Engineer: The target is a bacterial outer membrane protein beta-barrel domain-containing protein, with this sequence: MLRTLLLSMLFACTISCTYAQSNLEIQLGGSNFVGASINAVYNIPISKSGNQYLSPSFGIGVLAFEGPDVIIHAGLNYQVKSWGIGTEVSGFAQSPFWKSEDLGFIDMLVYPNLNYTFSGKKRWYLKLSTGAYFAFSKREMYDTKNSSFRFEGDVIPGAGLSVGYKI

The starting minibinder is: SELFLRLAVEPARYELDIHERYLRRARRRVDDDDDDDDDGNPFERFYVRAIRRGGEGRLRRLLAFQAALIVLTFYFFDRAASQ

In silico complex, binder last:
Amino acid sequence: MLRTLLLSMLFACTISCTYAQSNLEIQLGGSNFVGASINAVYNIPISKSGNQYLSPSFGIGVLAFEGPDVIIHAGLNYQVKSWGIGTEVSGFAQSPFWKSEDLGFIDMLVYPNLNYTFSGKKRWYLKLSTGAYFAFSKREMYDTKNSSFRFEGDVIPGAGLSVGYKI
Amino acid sequence: SELFLRLAVEPARYELDIHERYLRRARRRVDDDDDDDDDGNPFERFYVRAIRRGGEGRLRRLLAFQAALIVLTFYFFDRAASQ
Repeated sequence: MLRTLLLSMLFACTISCTYAQSNLEIQLGGSNFVGASINAVYNIPISKSGNQYLSPSFGIGVLAFEGPDVIIHAGLNYQVKSWGIGTEVSGFAQSPFWKSEDLGFIDMLVYPNLNYTFSGKKRWYLKLSTGAYFAFSKREMYDTKNSSFRFEGDVIPGAGLSVGYKI
Repeated sequence: SELFLRLAVEPARYELDIHERYLRRARRRVDDDDDDDDDGNPFERFYVRAIRRGGEGRLRRLLAFQAALIVLTFYFFDRAASQ
């Protein structure tokens, strides 16, 4: 049952990727906070005119201050022409290997944003985003072996700059 | 123009003010050699790590760049919306 469900979901994702237009992006800031990443973005057309897209994304990056910290993030963006509104969720770790429970100093960062894409006739484009950072800490619950993410700190304005290439 | 200043400059100033507050708390934490971090918020913990690694100067420059990028982004959003 679970194996069949996982295979079905993988097959559906593969089929969706065949219909999607893919972009590769280099992002400064944004969901990286003050770091940088390489993002894969999949643009799934959802309108007849082809000017509306639903764009899941995934990225891997670094946040380095005398030693690399790894950033992993995923997001979803709703794009209408050049404008987009979306949210990205990021995790930060101090090791390139996931062998330690003492990973990261921002356990989860959520970045809802508004963005605008500047593109011409070439395959390259520039994207600017702005939004707010919501930072969460992983907390263990007293009576269980589970953990939960708790919002902590102030909500902080943020922005991002990306350069992309349409594949 | 007055709307642009309120929507762009105030968030950028707020960003700088919040980060300066967190940096001051993080500096005190490093100076006191306090390594128990259960009560710190995620940004304060990040800053403690950056200061311990000797990266405070680089962090301040990146945060200033972030503030400038906020202003720049709202400027271009205003221009794009006016088309």

Analyst: All structures and effects on binding here are computed predictions, and none has been tested by experiment.

Engineer: What does F74V+F77L do in the binder's third helix?

Analyst: It is computed to be neutral, so the parent sequence stays. V74 has only a marginal hold on target T130, where phenylalanine packed. L77 keeps target W83, L114 and Y116 but gives up N115, L128 and T130. Smaller hydrophobic side chains seem adequate on these strands, though new hydrogen bonds from binder R58 and Q66 to the target backbone may offset a loss.

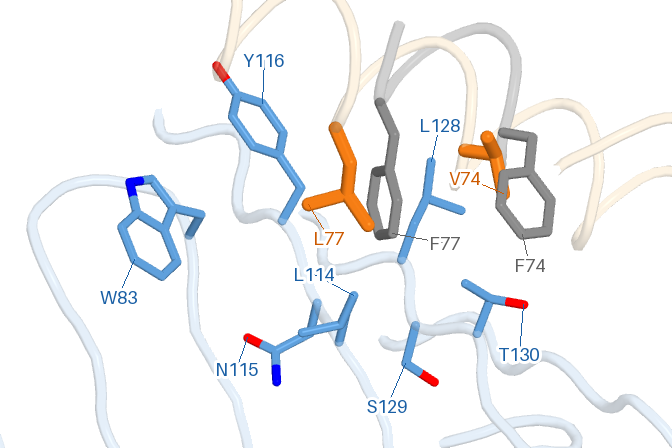
F74V+F77L near target W83, L114, Y116 and T130, with old side chains gray, new ones orange and target residues blue. Each close-up shows one of several predicted models, with close polar atoms joined by dashes; only those that persist from model to model count as bonds in the text.

Engineer: How about G40R+A50V+I70F?

Analyst: The score is about level, and none is kept. Binder loop residue R40 only grazes target E152, forming no salt bridge. V50, in the second helix, meets target F65 as alanine did. F70, in the third, keeps target P157 and G158 and adds A159, so there appears to be room for a ring.

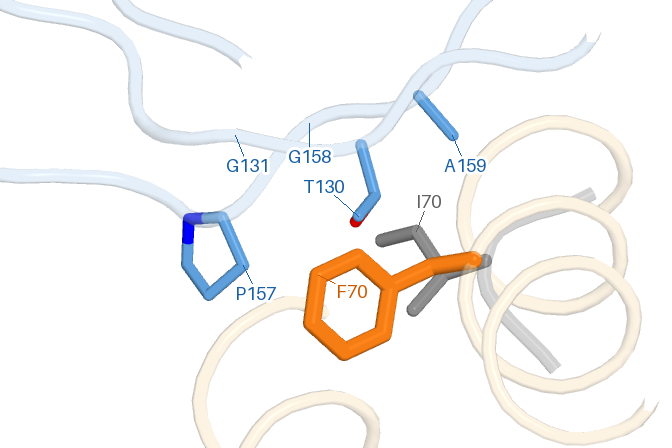
I70F beside target P157, G158 and A159.

Engineer: And L3A+Y14R, in the first helix?

Analyst: That variant is superior by the score and becomes the parent sequence. Binder position 3 has no stable target contact with either residue, and R14 lies against target P157 just as tyrosine did. The contacts don't explain the gain, and neither mutation can be credited alone.

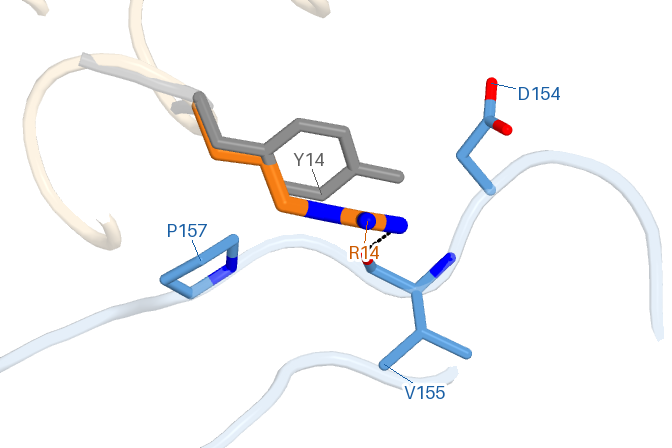
Y14R with target D154, V155 and P157.

Engineer: What happens with N41H+Q66R?

Analyst: The pair is computed to be strongly unfavorable and is dropped. In the binder's loop, H41 gains a hydrogen bond to the backbone of target E152 but leaves G153. In the third helix, Q66 hydrogen-bonds to target Y133 and the backbones of F33 and A159, whereas arginine retains only the F33 bond. Glutamine's amide both donates and accepts hydrogen bonds, which the longer, charged arginine cannot imitate. That is a plausible cause, though H41 may contribute.

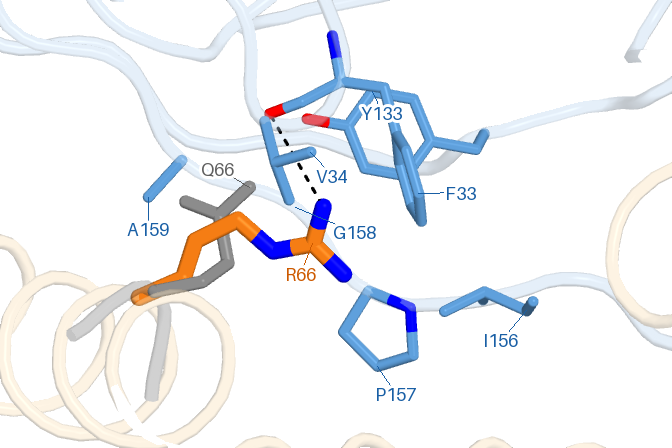
Q66R among target F33, Y133 and A159.

Engineer: Where does R49K+G55F land?

Analyst: Roughly even with the parent sequence, which stands. K49, in the binder's second helix, preserves the salt bridge to target D69, so either positive side chain seems to serve. F55, in the third, covers target F65 and E66, where glycine hardly reached F65, but binder R53 loses its packing against E66.

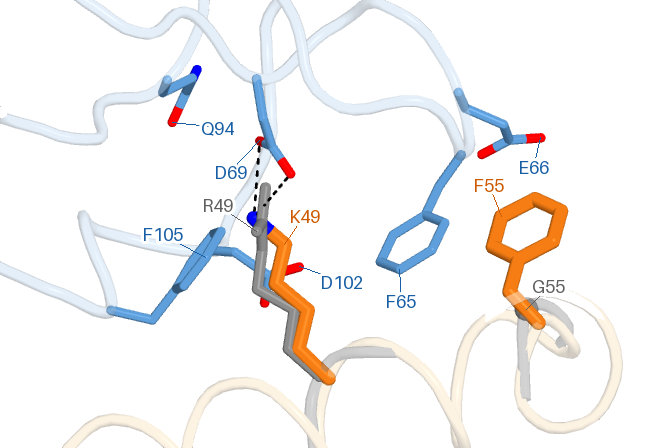
R49K+G55F near target F65, E66, D69 and F105.

Engineer: What about G55P+I70V+F76Y, all in the third helix?

Analyst: It is far inferior by the score and is discarded. Binder P55 makes no lasting contact, the shorter V70 loses target P157, and Y76 keeps target L128 but loses F118. Binder Q66 also loses its hydrogen bond to target F33. Proline may disturb the local backbone and valine may underfill its site, but their effects can't be separated.

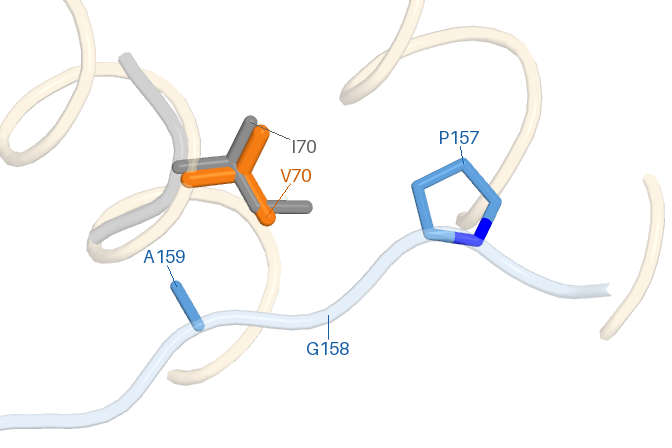
I70V against target P157, G158 and A159.

Engineer: How does Y22K+F76V+A80D compare?

Analyst: It is computed to be unfavorable, so nothing carries forward. In the binder's first helix, Y22 hydrogen-bonds to both the side chain and backbone of target D154. Lysine substitutes a salt bridge, while binder R21 loses its own to that aspartate. V76 trades target L128 for Y116. D80 hydrogen-bonds to target W83 and Y116, but placing a charge against aromatic rings may cost more than those bonds return.

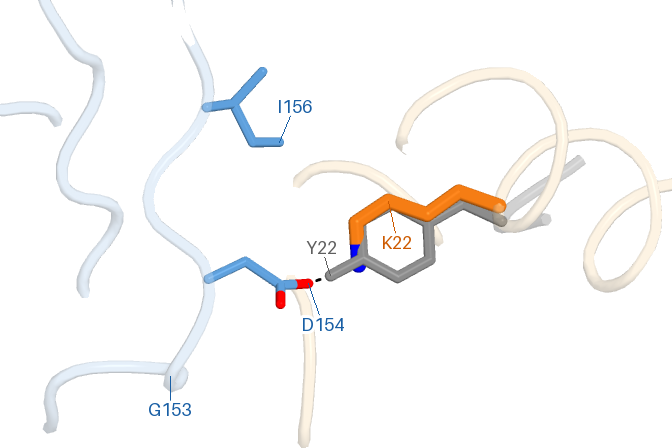
Y22K beside target G153, D154 and I156.

Engineer: And R14Y+E15D, in the first helix?

Analyst: The variant is inferior by the score, so the binder keeps R14 and E15. The restored tyrosine adds a hydrogen bond to the backbone of target V155, but the shorter D15 loses I156 and holds only P157. Binder Q66 also loses its bonds to target F33 and Y133. The result is compatible with a preference for arginine at 14, without isolating it.

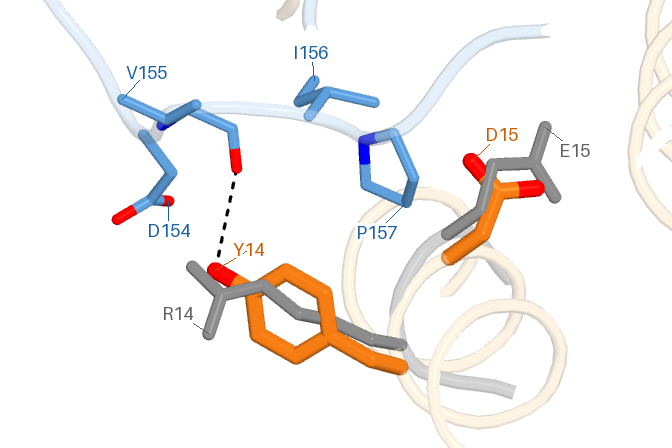
R14Y+E15D along target V155, I156 and P157.

Engineer: What comes of F46M+F76Y+F77M?

Analyst: The computed effect is negligible, and the parent sequence remains. M46, in the binder's second helix, retains target F33, L63, F65 and F105, losing only V34. M77 keeps most of phenylalanine's partners, exchanging target L128 for S129. Flexible, nonpolar methionine seems able to stand in for either ring. Y76 again loses target F118, which suggests that it alone did not cause the earlier large drop.

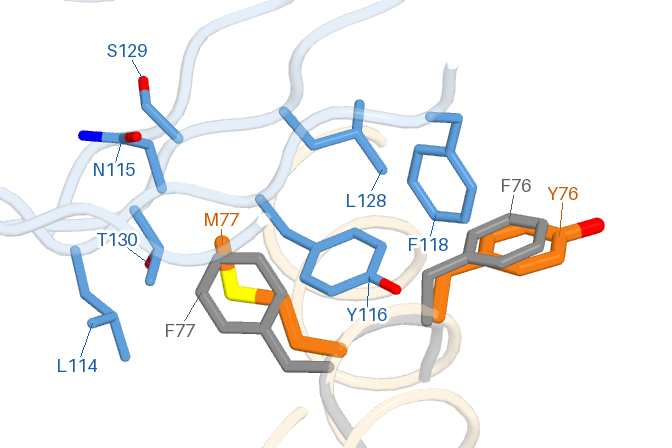
F76Y+F77M over target L114, Y116, F118 and L128.

Engineer: What is the outcome for L62P+L69I+A81K, in the third helix?

Analyst: It is much inferior by the score and is set aside. Binder P62 still touches target V34 and F65, but proline lacks the backbone NH that a helix needs, so distortion is a reasonable suspicion. I69, branched nearer the backbone than leucine, loses target L161. K81 only brushes target W83, as alanine did. Contacts from the binder's other two helices also disappear, hinting at a wider shift.

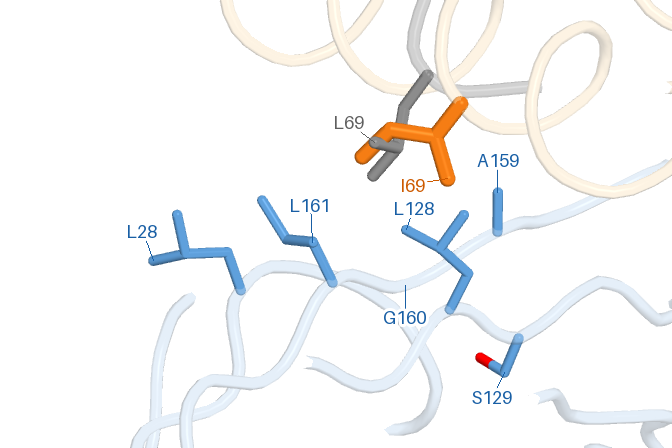
L69I facing target A159, G160 and L161.

Engineer: What does P11L+F76V give?

Analyst: This pair is computed to be favorable, and both mutations enter the parent sequence. Binder L11 rests on target P157 as proline did, and V76 keeps target F118 and L128. A few contacts elsewhere are lost, so added packing doesn't account for it. Removing a proline may steady the first helix, but that is an inference. F76V also appeared in an inferior variant, so its merit may depend on the accompanying mutations.

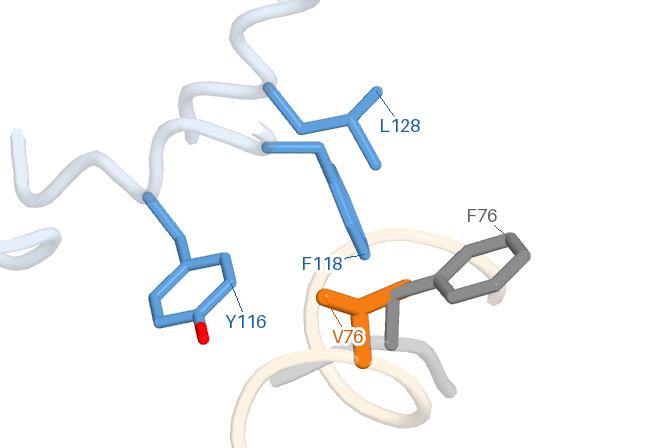
F76V with target Y116, F118 and L128.

Engineer: How does L62K+F74A fare?

Analyst: It comes out inferior by the score and is not adopted. Binder K62 keeps target V34, adds F65 and hydrogen-bonds to the backbone of L63, yet it brings a charge into a nonpolar patch. Binder A74 no longer reaches target T130. Either could matter, although the earlier valine at 74 had little contact there and its variant held level.

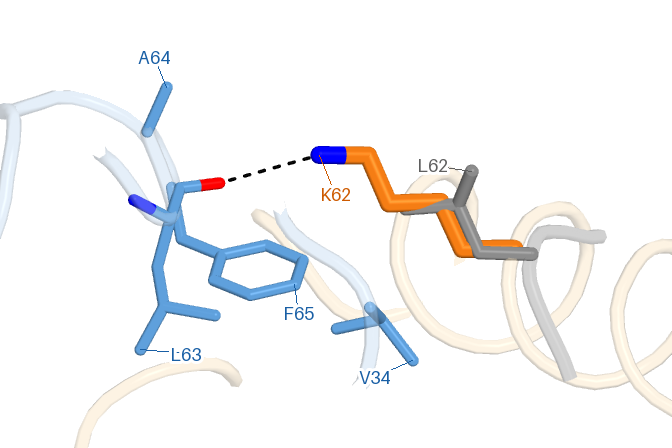
L62K near target V34, L63 and F65.

Engineer: And F46W+R49K+I70L?

Analyst: The combination is computed to be unfavorable, leaving the parent sequence unchanged. Binder W46 reaches target F92 but loses V34 and F65, perhaps because the larger ring sits differently. L70 moves from target P157 and G158 to A159. K49 retains the salt bridge to target D69 and was tolerated before, so suspicion falls more on the other two.

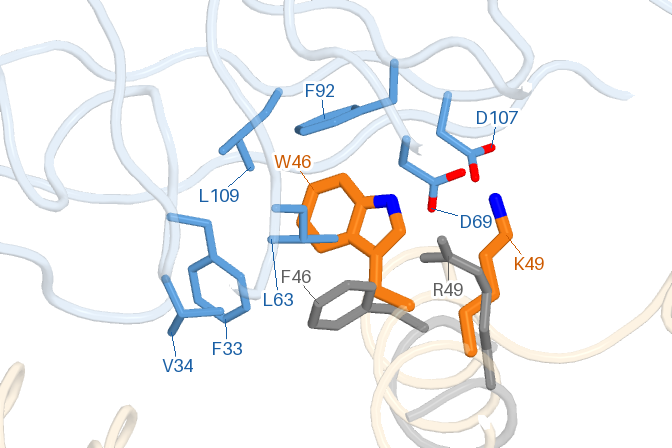
F46W+R49K with target F33, V34, D69 and F92.

Engineer: What about F77S+A81W, near the binder's C-terminus?

Analyst: By the score, it is inferior by a wide margin and is rejected. Binder F77 spans target W83, L114, N115, Y116 and T130, while small, polar serine retains only W83. Despite its size, binder W81 makes just a glancing contact with target W83. Since leucine and methionine were tolerated at 77, the likely problem is lost hydrophobic bulk, although W81 may add to it.

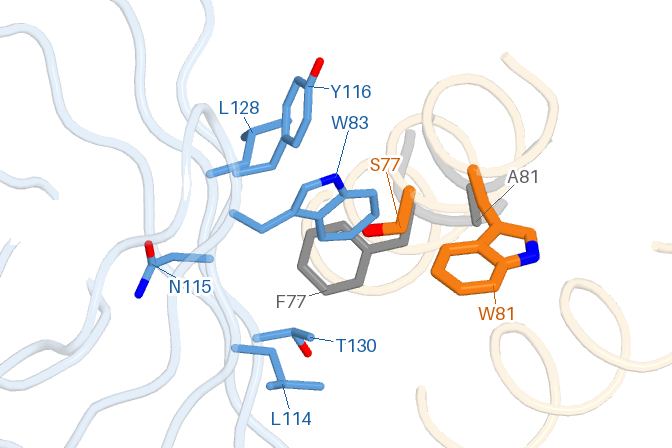
F77S+A81W beside target W83, L114, Y116 and T130.

Engineer: How does D37E+G55V+L63I turn out?

Analyst: It is superior by the score, and all three join the parent sequence. Binder E37, in the loop, has no stable target contact, and I63 loses leucine's contact with target F33. V55 now packs against target F65, while binder R53, R58 and L59 gain contacts with target E66, A64 and V34, respectively. Valine may help seat this region, but phenylalanine also reached F65 without a net gain, so that contact is an incomplete explanation.

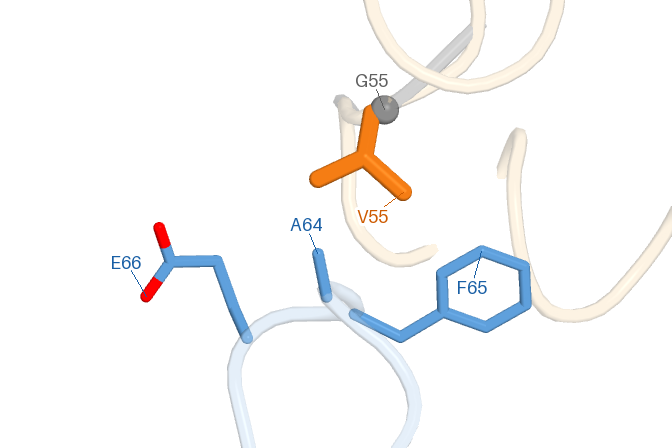
G55V next to target A64, F65 and E66.

Engineer: What is the effect of E15S+L23M, in the first helix?

Analyst: It is computed to make little difference and is not retained. Binder S15 stays against target P157 and adds a hydrogen bond to its backbone, while position 23 remains off the interface. Position 15 therefore seems to need neither a negative charge nor a long side chain in this setting.

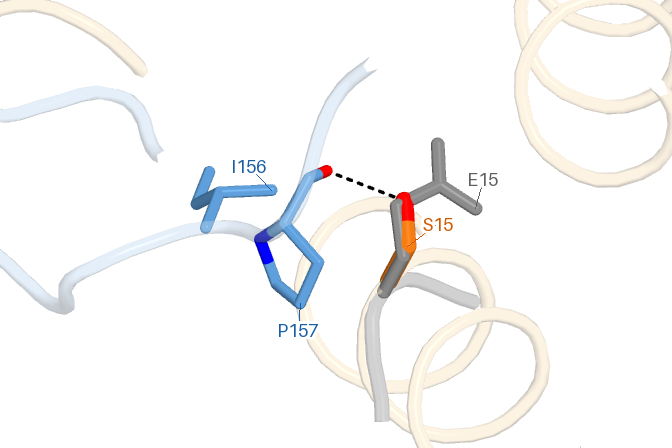
E15S beside target I156 and P157.

Engineer: And R21V+I70L+V76A?

Analyst: That set is computed to be unfavorable and is left out. Valine at binder position 21 removes the salt bridge to target D154. A76 keeps target F118 but no longer reaches Y116 or L128. L70 preserves isoleucine's contacts this time, so the lost charge pair and thinner packing are the likelier causes.

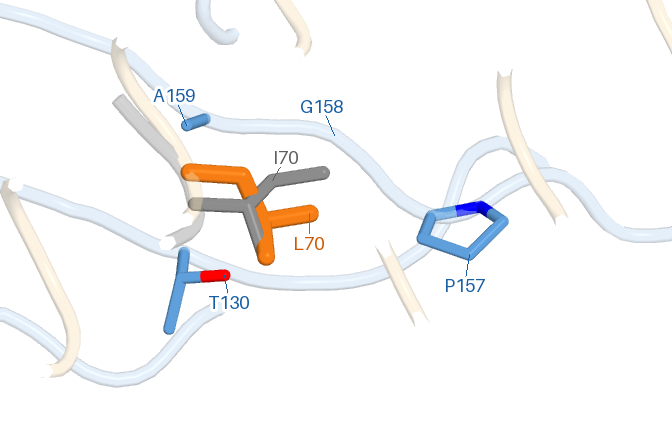
I70L with target P157, G158 and A159.

Engineer: Which design is best overall?

Analyst: The one carrying L3A+P11L+Y14R+D37E+G55V+L63I+F76V. It is far superior to the start by the score, and its interface is predicted with confidence. Its sequence is: SEAFLRLAVELARRELDIHERYLRRARRRVDDDDDDEDDGNPFERFYVRAIRRGVEGRLRRLIAFQAALIVLTFYVFDRAASQ

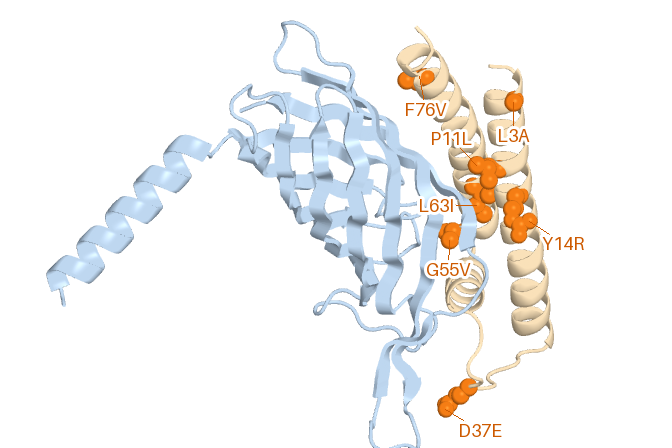
The final complex, with the target pale blue, the binder pale orange and the side chains that differ from the start as orange spheres.

Engineer: What does this target want from a binder?

Analyst: The predictions favor a nonpolar face along the target's strands, held by specific polar contacts. On the binder's third helix, that means L69 at target L161, I70 at P157 and G158, valine or phenylalanine at 76 near F118 and L128, and a sizable hydrophobic residue at 77 over W83, L114 and Y116. Binder F43 and F46 cover the region around target F33, with methionine tolerated at 46, while V55 and L62 meet target F65 and V34.

The favored polar contacts are binder Q66 bonding to target Y133 and nearby backbone, R21 and Y22 holding target D154, and positive side chains at 49 and 53 facing target D69. The predictions lean against helical prolines, charges at 62, 66 or 80, tryptophan at 46, and very small residues at 76 or 77. Because every variant combines mutations, these preferences for individual positions remain inferences.